Side-chain variants of a nanobody designed against PqqD

The starting design was a 124-residue nanobody (VHH) modelled against coenzyme PQQ synthesis protein D (PqqD) from Eubacteriales. Its CDR3 lay along a target strand and reached a neighbouring helix, while framework and CDR2 residues covered the adjoining surface. All structures and effects on binding were computed rather than measured.

Target sequence: MAKSKENYLDYVPRHNVNFPWKEVNGRVEVRMENRGAVNRIAQKLFKRPAFSLIELDEFGSFVWKQIDGKRSIYEIGAAVKERFGDRAEPLYERLSGFAKTLHNQRFIVYENKIRKGK

Starting nanobody: QWQLVESGGGLVQAGGSLRLSCTASGRTISTYSMGWYRQTAGNEREWVAYIKTDGSTQYADSVKGRFTISRDNAKNTVYLQMNSLKPEDTAVYYCAARERIGNFGVFLMRVVSWGQGTPVTVSS

Predicted complex (target, then binder):
């Protein structure tokens, strides 16, 4: 976490198009389809739903909507601070932790790996 | 591993009331955020109400003031009291268990278990 705060703030996130999302009552919901032949059999035989649902809170929903593939996490932070004021603090720890979680779950990808020429 | 079983659905006249129950087995609900969702024909499943481990609640705007979610951890059960029902409340109602994903500063909830659904029809 400490190593990546400044470097991580330069990252430019965008939504992974494989995860449809919508806003419901001010909250973002991200859908994960349950794919594969085994999952389809389980859906038929055991009446399990075809998707998993990921729900973001108010803060996470706003940040998600700022992610555009053009602004860095640092630049998104300015919008978050404007929207939430002191309620955003500790702003960049929360943003970095949230972005890391989204990336680990594959919900976002980073453009800046390409931009930095790695 | 989890089983969530809903009950209490049925046919009711507009203006009436129903109480839905959701009983869990396999795990205790005491450490999970619980929710009720509903799904109408041709639409995606949508949240209705949440209740967190500390007892705090949230409601969709369309049900505020009419629906009350509650939990009884000793009975491993979550309830949805639905009053002043409208035809627009007609749906299949699903109970769900939700867990927090991530760490410090993260506000994601993943639904980790769904019930089978209980149909509710509000006539006229």
């Amino acid at each position: 976490m400490a190593k990546s705060k400044e470097n991580y703030l330069d990252y430019v996130p965008r939504h992974n198009v494989n995860f449809p999302w919508k806003e419901v009552n001010g909250r973002v919901e991200v859908r994960m389809e349950n794919r594969g032949a085994v999952n389809r059999i389980a859906q038929k035989l055991f009446k399990r739903p075809a998707f998993s649902l990921i729900e973001l809170d108010e803060f996470g929903s706003f940040v998600w909507k700022q992610i555009d593939g053009k602004r860095s996490i640092y630049e998104i932070g300015a919008a978050v601070k404007e929207r939430f004021g002191d309620r955003a603090e500790p702003l960049y720890e929360r943003l970095s932790g949230f972005a890391k979680t989204l990336h680990n779950q594959r919900f976002i990808v980073y453009e800046n790996k390409i931009r930095k020429g790695k | 591993q989890w089983q969530l079983v809903e009950s209490g659905g049925g046919l009711v006249q507009a203006g009436g009331s129903l109480r839905l129950s959701c009983t869990a087995s396999g795990r205790t609900i005491s450490t999970y955020s619980m929710g009720w969702y509903r799904q109408t024909a041709g639409n995606e499943r949508e949240w209705v109400a949440y209740i967190k481990t500390d007892g705090s609640t949230q409601y969709a705007d369309s049900v505020k003031g009419r629906f009350t979610i509650s939990r009884d951890n000793a009975k491993n059960t979550v309830y949805l009291q639905m009053n002043s029902l409208k035809p627009e409340d007609t749906a299949v109602y699903y109970c769900a268990a939700r867990e927090r994903i991530g760490n410090f500063g993260v506000f994601l909830m993943r639904v980790v278990s769904w019930g089978q659904g209980t149909p509710v029809t509000v006539s006229s």

Numbering is sequential along each chain, and residues are the nanobody's unless assigned to the target. The backbones of F107, M109 and V111 hydrogen-bonded to those of target D57, E55 and L53, and L108 sat in a largely hydrophobic patch between strand and helix. Y37, Y50 and R98 converged on target E55. E44 formed salt bridges with target K22 and R31, and W47 rested against target V24 and N25. Each variant was compared with the parent sequence, meaning the best design up to that point.

Q58->E with F104->T ranked far better and became the parent sequence. In CDR2, Q58 had only grazed target R27, whereas E58 formed a salt bridge with it, and W47 also came to lie against that arginine. In CDR3, F104 had brushed target R94 and G97, and T104 made no stable contact. The new charge pair was the likelier source of the gain, although the swaps were not separated.

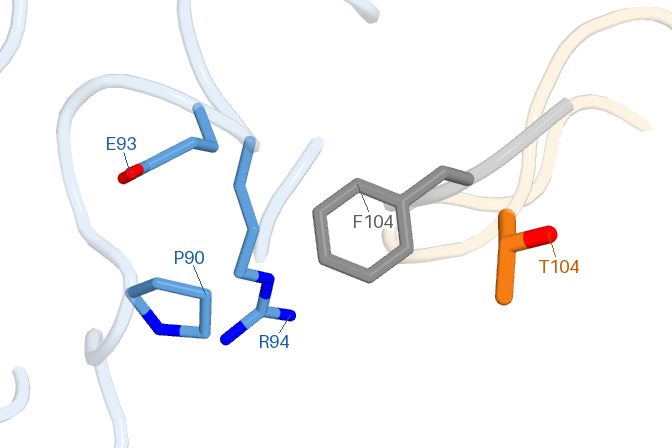
F104->T near target P90, E93 and R94, with the old side chain gray, the new one orange and target residues blue. Throughout, dashed lines are the polar contacts of just the one model drawn; the description keeps to bonds found in a majority of the models.

Y50->D, in CDR2, ranked far worse. Y50 had leaned on target E55 and hydrogen-bonded to it, and the variant could not be placed reliably. Aspartate probably both removed that support and brought a repelling charge near the glutamate.

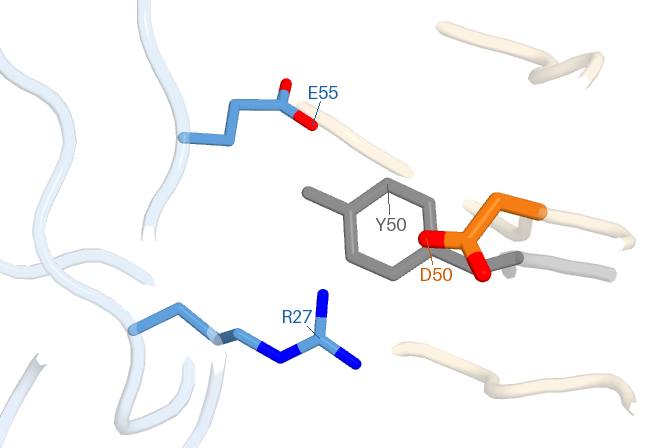
Y50->D with target R27 and E55.

The CDR3 swap L108->K ranked far worse. Leucine had nestled among target I54, L56, F98 and T101, but lysine lay against target D57 in a shifted pose. M109 and R110 gained strand contacts, while others disappeared, including the salt bridge from E44 to target R31. The hydrophobic patch appeared unable to accommodate a charge.

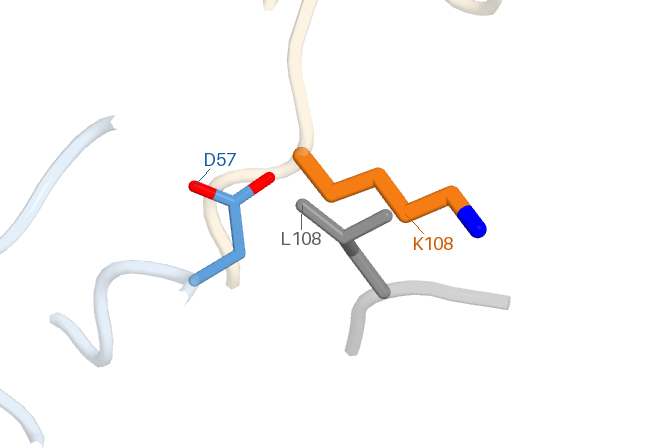
L108->K beside target D57, with the old nanobody laid onto the new pose.

Combining F107->N and V111->H in CDR3 gave a variant that ranked far worse. Both positions kept their contacts, with target D57 and L53 respectively. H111 added a hydrogen bond to target E55, and Y37 lost its packing there. Histidine may have disturbed the arrangement around the glutamate, but these modest changes did not clearly explain so large a drop.

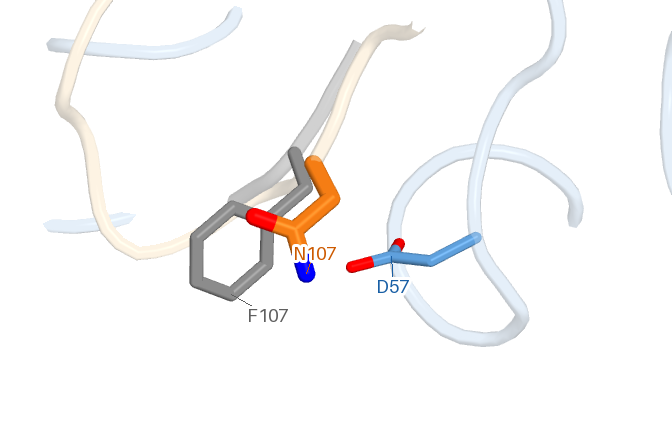
F107->N beside target D57.

With V106->P in CDR3, the ranking was essentially unchanged, and valine was retained. Valine had touched the target's helical residues F59 and F98, and proline reached both as well as target G60. Either compact nonpolar side chain seemed to suit this surface.

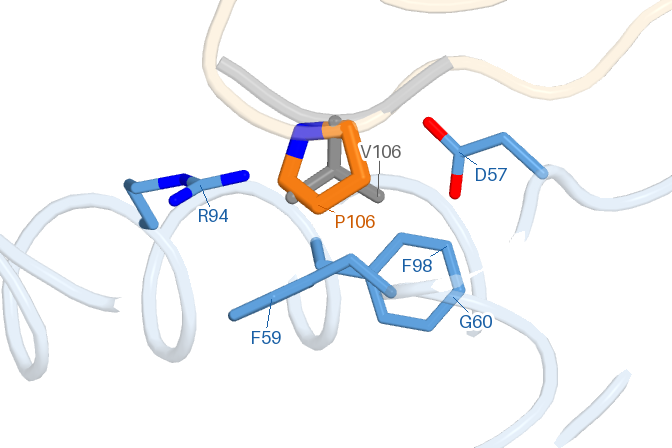
V106->P among target D57, F59, G60, R94 and F98.

V111->F ranked far worse. Valine had lain against target L53 and paired with its backbone, whereas the variant had no dependable modelled position. The aromatic ring was plausibly too bulky for this end of the paired strands.

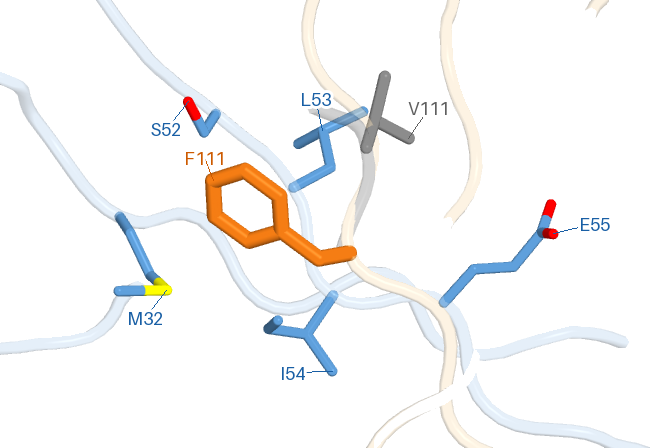
V111->F with target M32 and S52 to E55.

A variant carrying R98->Y and L108->F, both in CDR3, ranked far worse. It altered the residues that had formed a salt bridge with target E55 and filled the hydrophobic patch, and no trustworthy complex emerged. Loss of the charge, crowding by the larger ring, or both could have been responsible.

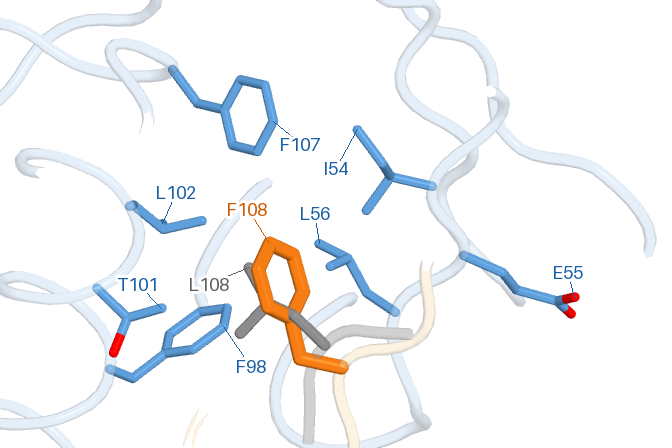
L108->F among the target's I54, L56, F98, T101 and L102.

E58->Q together with R110->S ranked far worse. E58 had paired with target R27, and R110 in CDR3 had rested on target I54; the variant's placement was uncertain. Glutamine could not keep the salt bridge, and serine lacked arginine's long aliphatic stem, so either swap may have contributed.

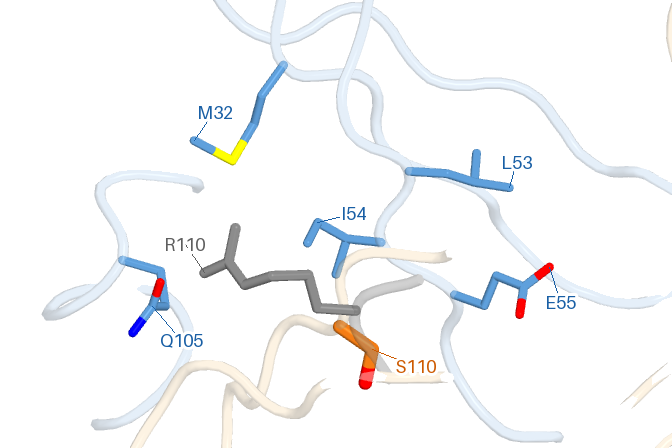
R110->S near target L53, I54, E55 and Q105, with the variant laid onto the parent's pose.

L108->I ranked better and was carried forward. Isoleucine kept leucine's contacts with target L56, F98 and T101 but gave up target I54, so contacts alone did not account for the gain. Its β-branched shape may have fitted the patch more comfortably or favored the extended backbone of this segment.

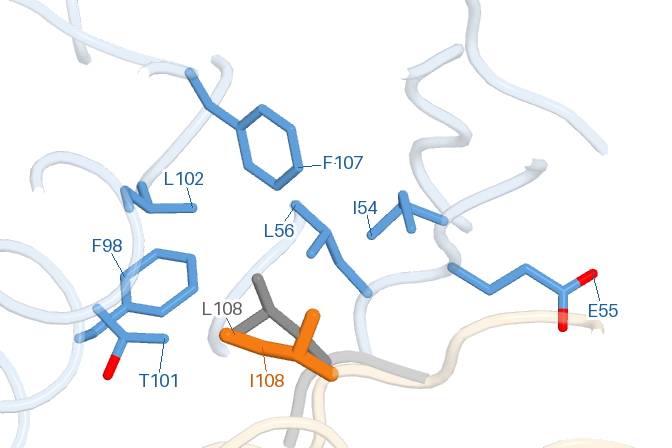
L108->I among the target's I54, L56, F98, T101 and L102.

Introducing I101->K and M109->R into CDR3 made the design rank far worse. I101 had touched target Q105, and M109 had paired with the backbone of target E55. No reliable pose was obtained to show what replaced these contacts. Two more positive charges in a loop already rich in arginine may have been unfavorable.

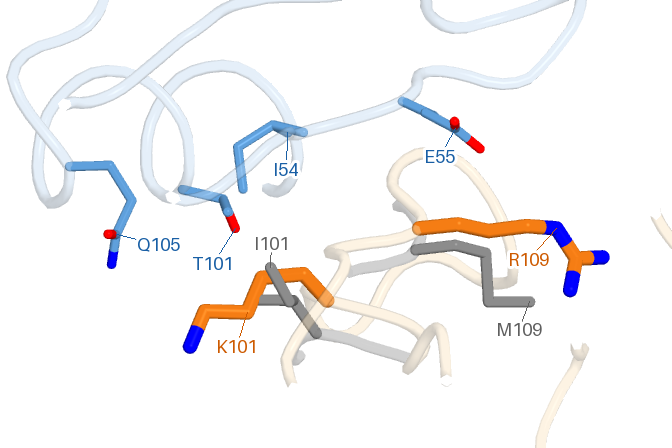
M109->R and I101->K with target I54, E55, T101 and Q105.

The pair V106->G and R110->V ranked far worse. Glycine only skimmed target D57, F59 and F98, where valine had packed against both aromatic rings, while V110 still met target I54. E44 lost its salt bridge to target R31, and T104 lost a contact with target G97 seen in the current parent sequence. Reduced packing and a looser loop were plausible causes, though a cost of removing R110 could not be excluded.

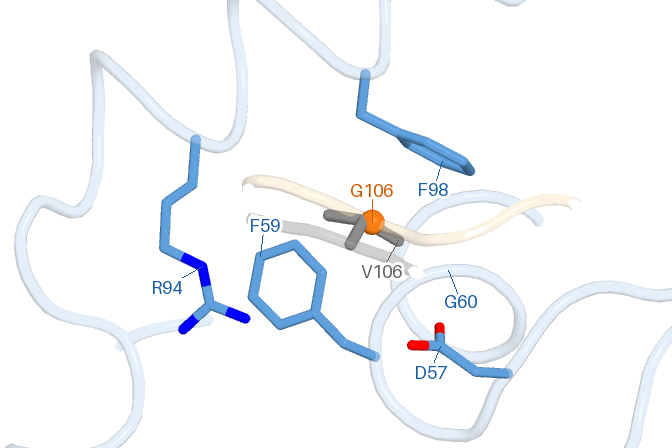
V106->G among target D57, F59, G60, R94 and F98.

T104->S with F107->P ranked better, and both swaps entered the parent sequence. Serine stayed against target G97. Proline still lay on target D57 but, lacking an amide hydrogen, did not keep the backbone hydrogen bonding of F107. G105 also lost a hydrogen bond to target R94, while V106 gained packing on that arginine and I108 reached target L102. Proline may have stiffened the loop in a better-fitting shape, but neither swap was tested alone.

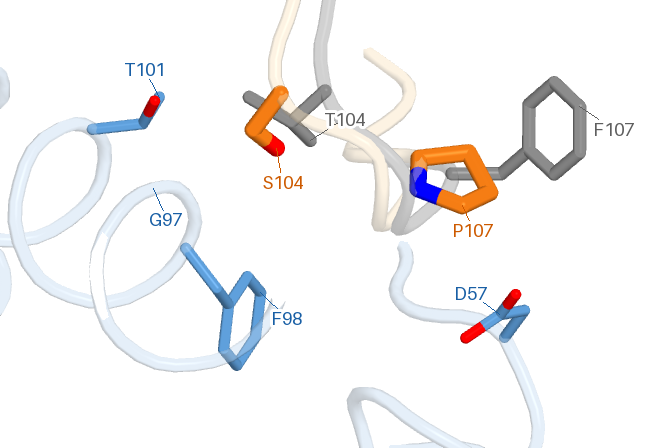
F107->P and T104->S with target D57, G97, F98 and T101.

E58->D ranked about level with the parent sequence, which kept its glutamate. Both acids formed the salt bridge with target R27, suggesting that charge mattered more here than side-chain length.

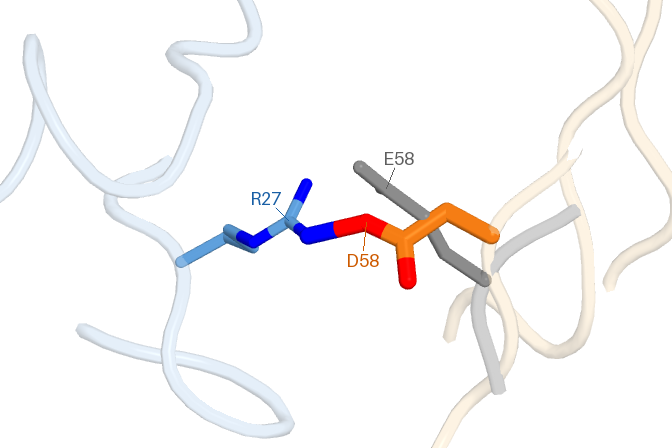
E58->D beside target R27.

On its own, R98->Y ranked far worse. Tyrosine touched target E55 but could not replace the salt bridge. Y50 also lost its hydrogen bond to that glutamate and W47 its hold on target V24, although Y37 gained contact with target L53. The arginine therefore seemed to anchor the wider polar network, and its removal could have been enough to explain the earlier result with L108->F.

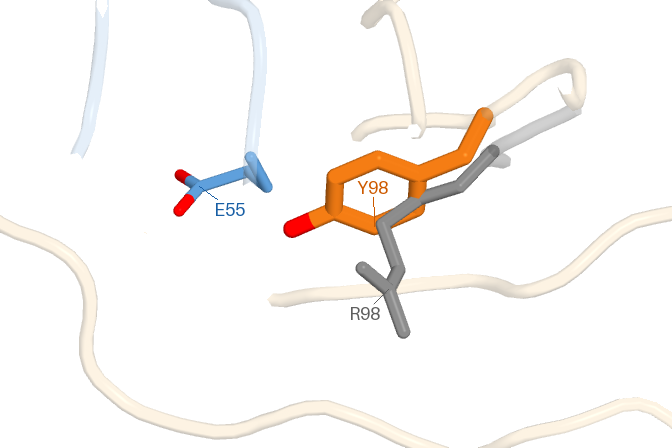
R98->Y beside target E55.

The swap M109->I ranked far worse. Backbone pairing with target E55 persisted and isoleucine added packing on that residue, but W47 lost its hydrogen bond and packing with target V24. A side chain branched close to the backbone may have nudged the nanobody out of its seat.

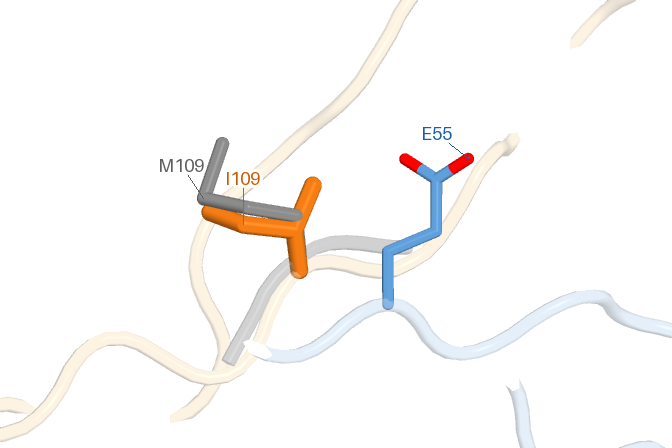
M109->I beside target E55.

When S104->P was combined with R110->D, the variant ranked far worse. The original residues had contacted target G97 and I54 respectively, and the new complex could not be modelled with confidence. Proline may have distorted the loop, or aspartate may have been ill suited to the nonpolar isoleucine.

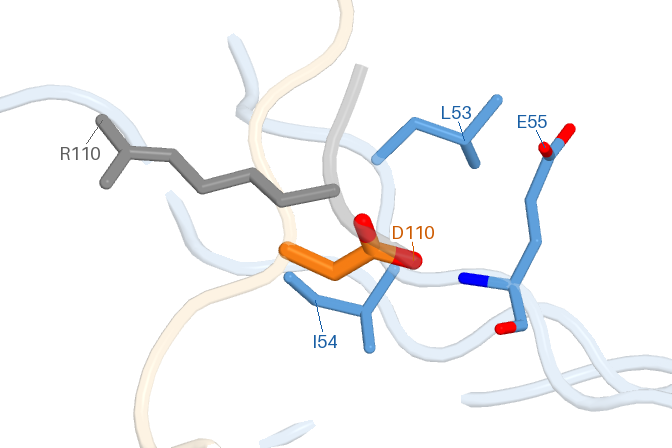
R110->D near target L53, I54 and E55, with the variant laid onto the parent's pose.

The best design overall carried Q58->E, F104->S (by way of threonine), F107->P and L108->I. It ranked far better than the start, and its interface was predicted with confidence.

Final nanobody: QWQLVESGGGLVQAGGSLRLSCTASGRTISTYSMGWYRQTAGNEREWVAYIKTDGSTEYADSVKGRFTISRDNAKNTVYLQMNSLKPEDTAVYYCAARERIGNSGVPIMRVVSWGQGTPVTVSS

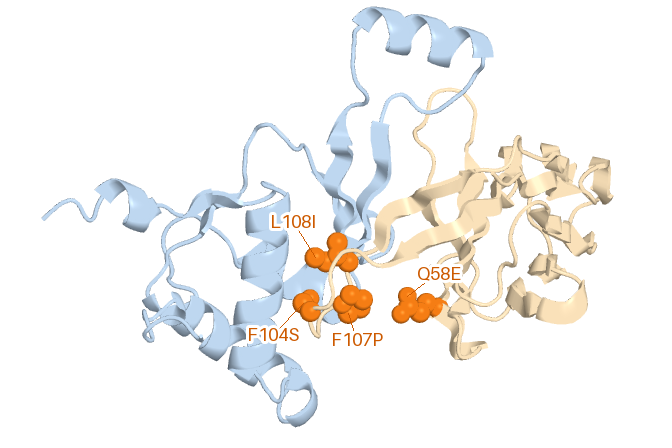
The whole final complex, with the target pale blue, the nanobody pale orange and side chains that differ from the start as orange spheres.

The predictions favored a nanobody that paired the backbones of M109 and V111 with the target strand and surrounded target E55 with Y37, Y50 and a positively charged R98. They also favored an aliphatic residue at 108, isoleucine over leucine, against target L56, F98, T101 and L102. Valine or proline served at 106, and either acid served at 58, opposite target R27. Serine at 104 and proline at 107 were favored as a pair, while E44 and W47, never varied, supplied flanking contacts.

The predictions disfavored aspartate at 50, tyrosine at 98, lysine at 108, β-branched isoleucine at 109 and bulky phenylalanine at 111. Every variant that replaced R110 also ranked far worse, though always alongside another swap, which left arginine the cautious choice against target I54.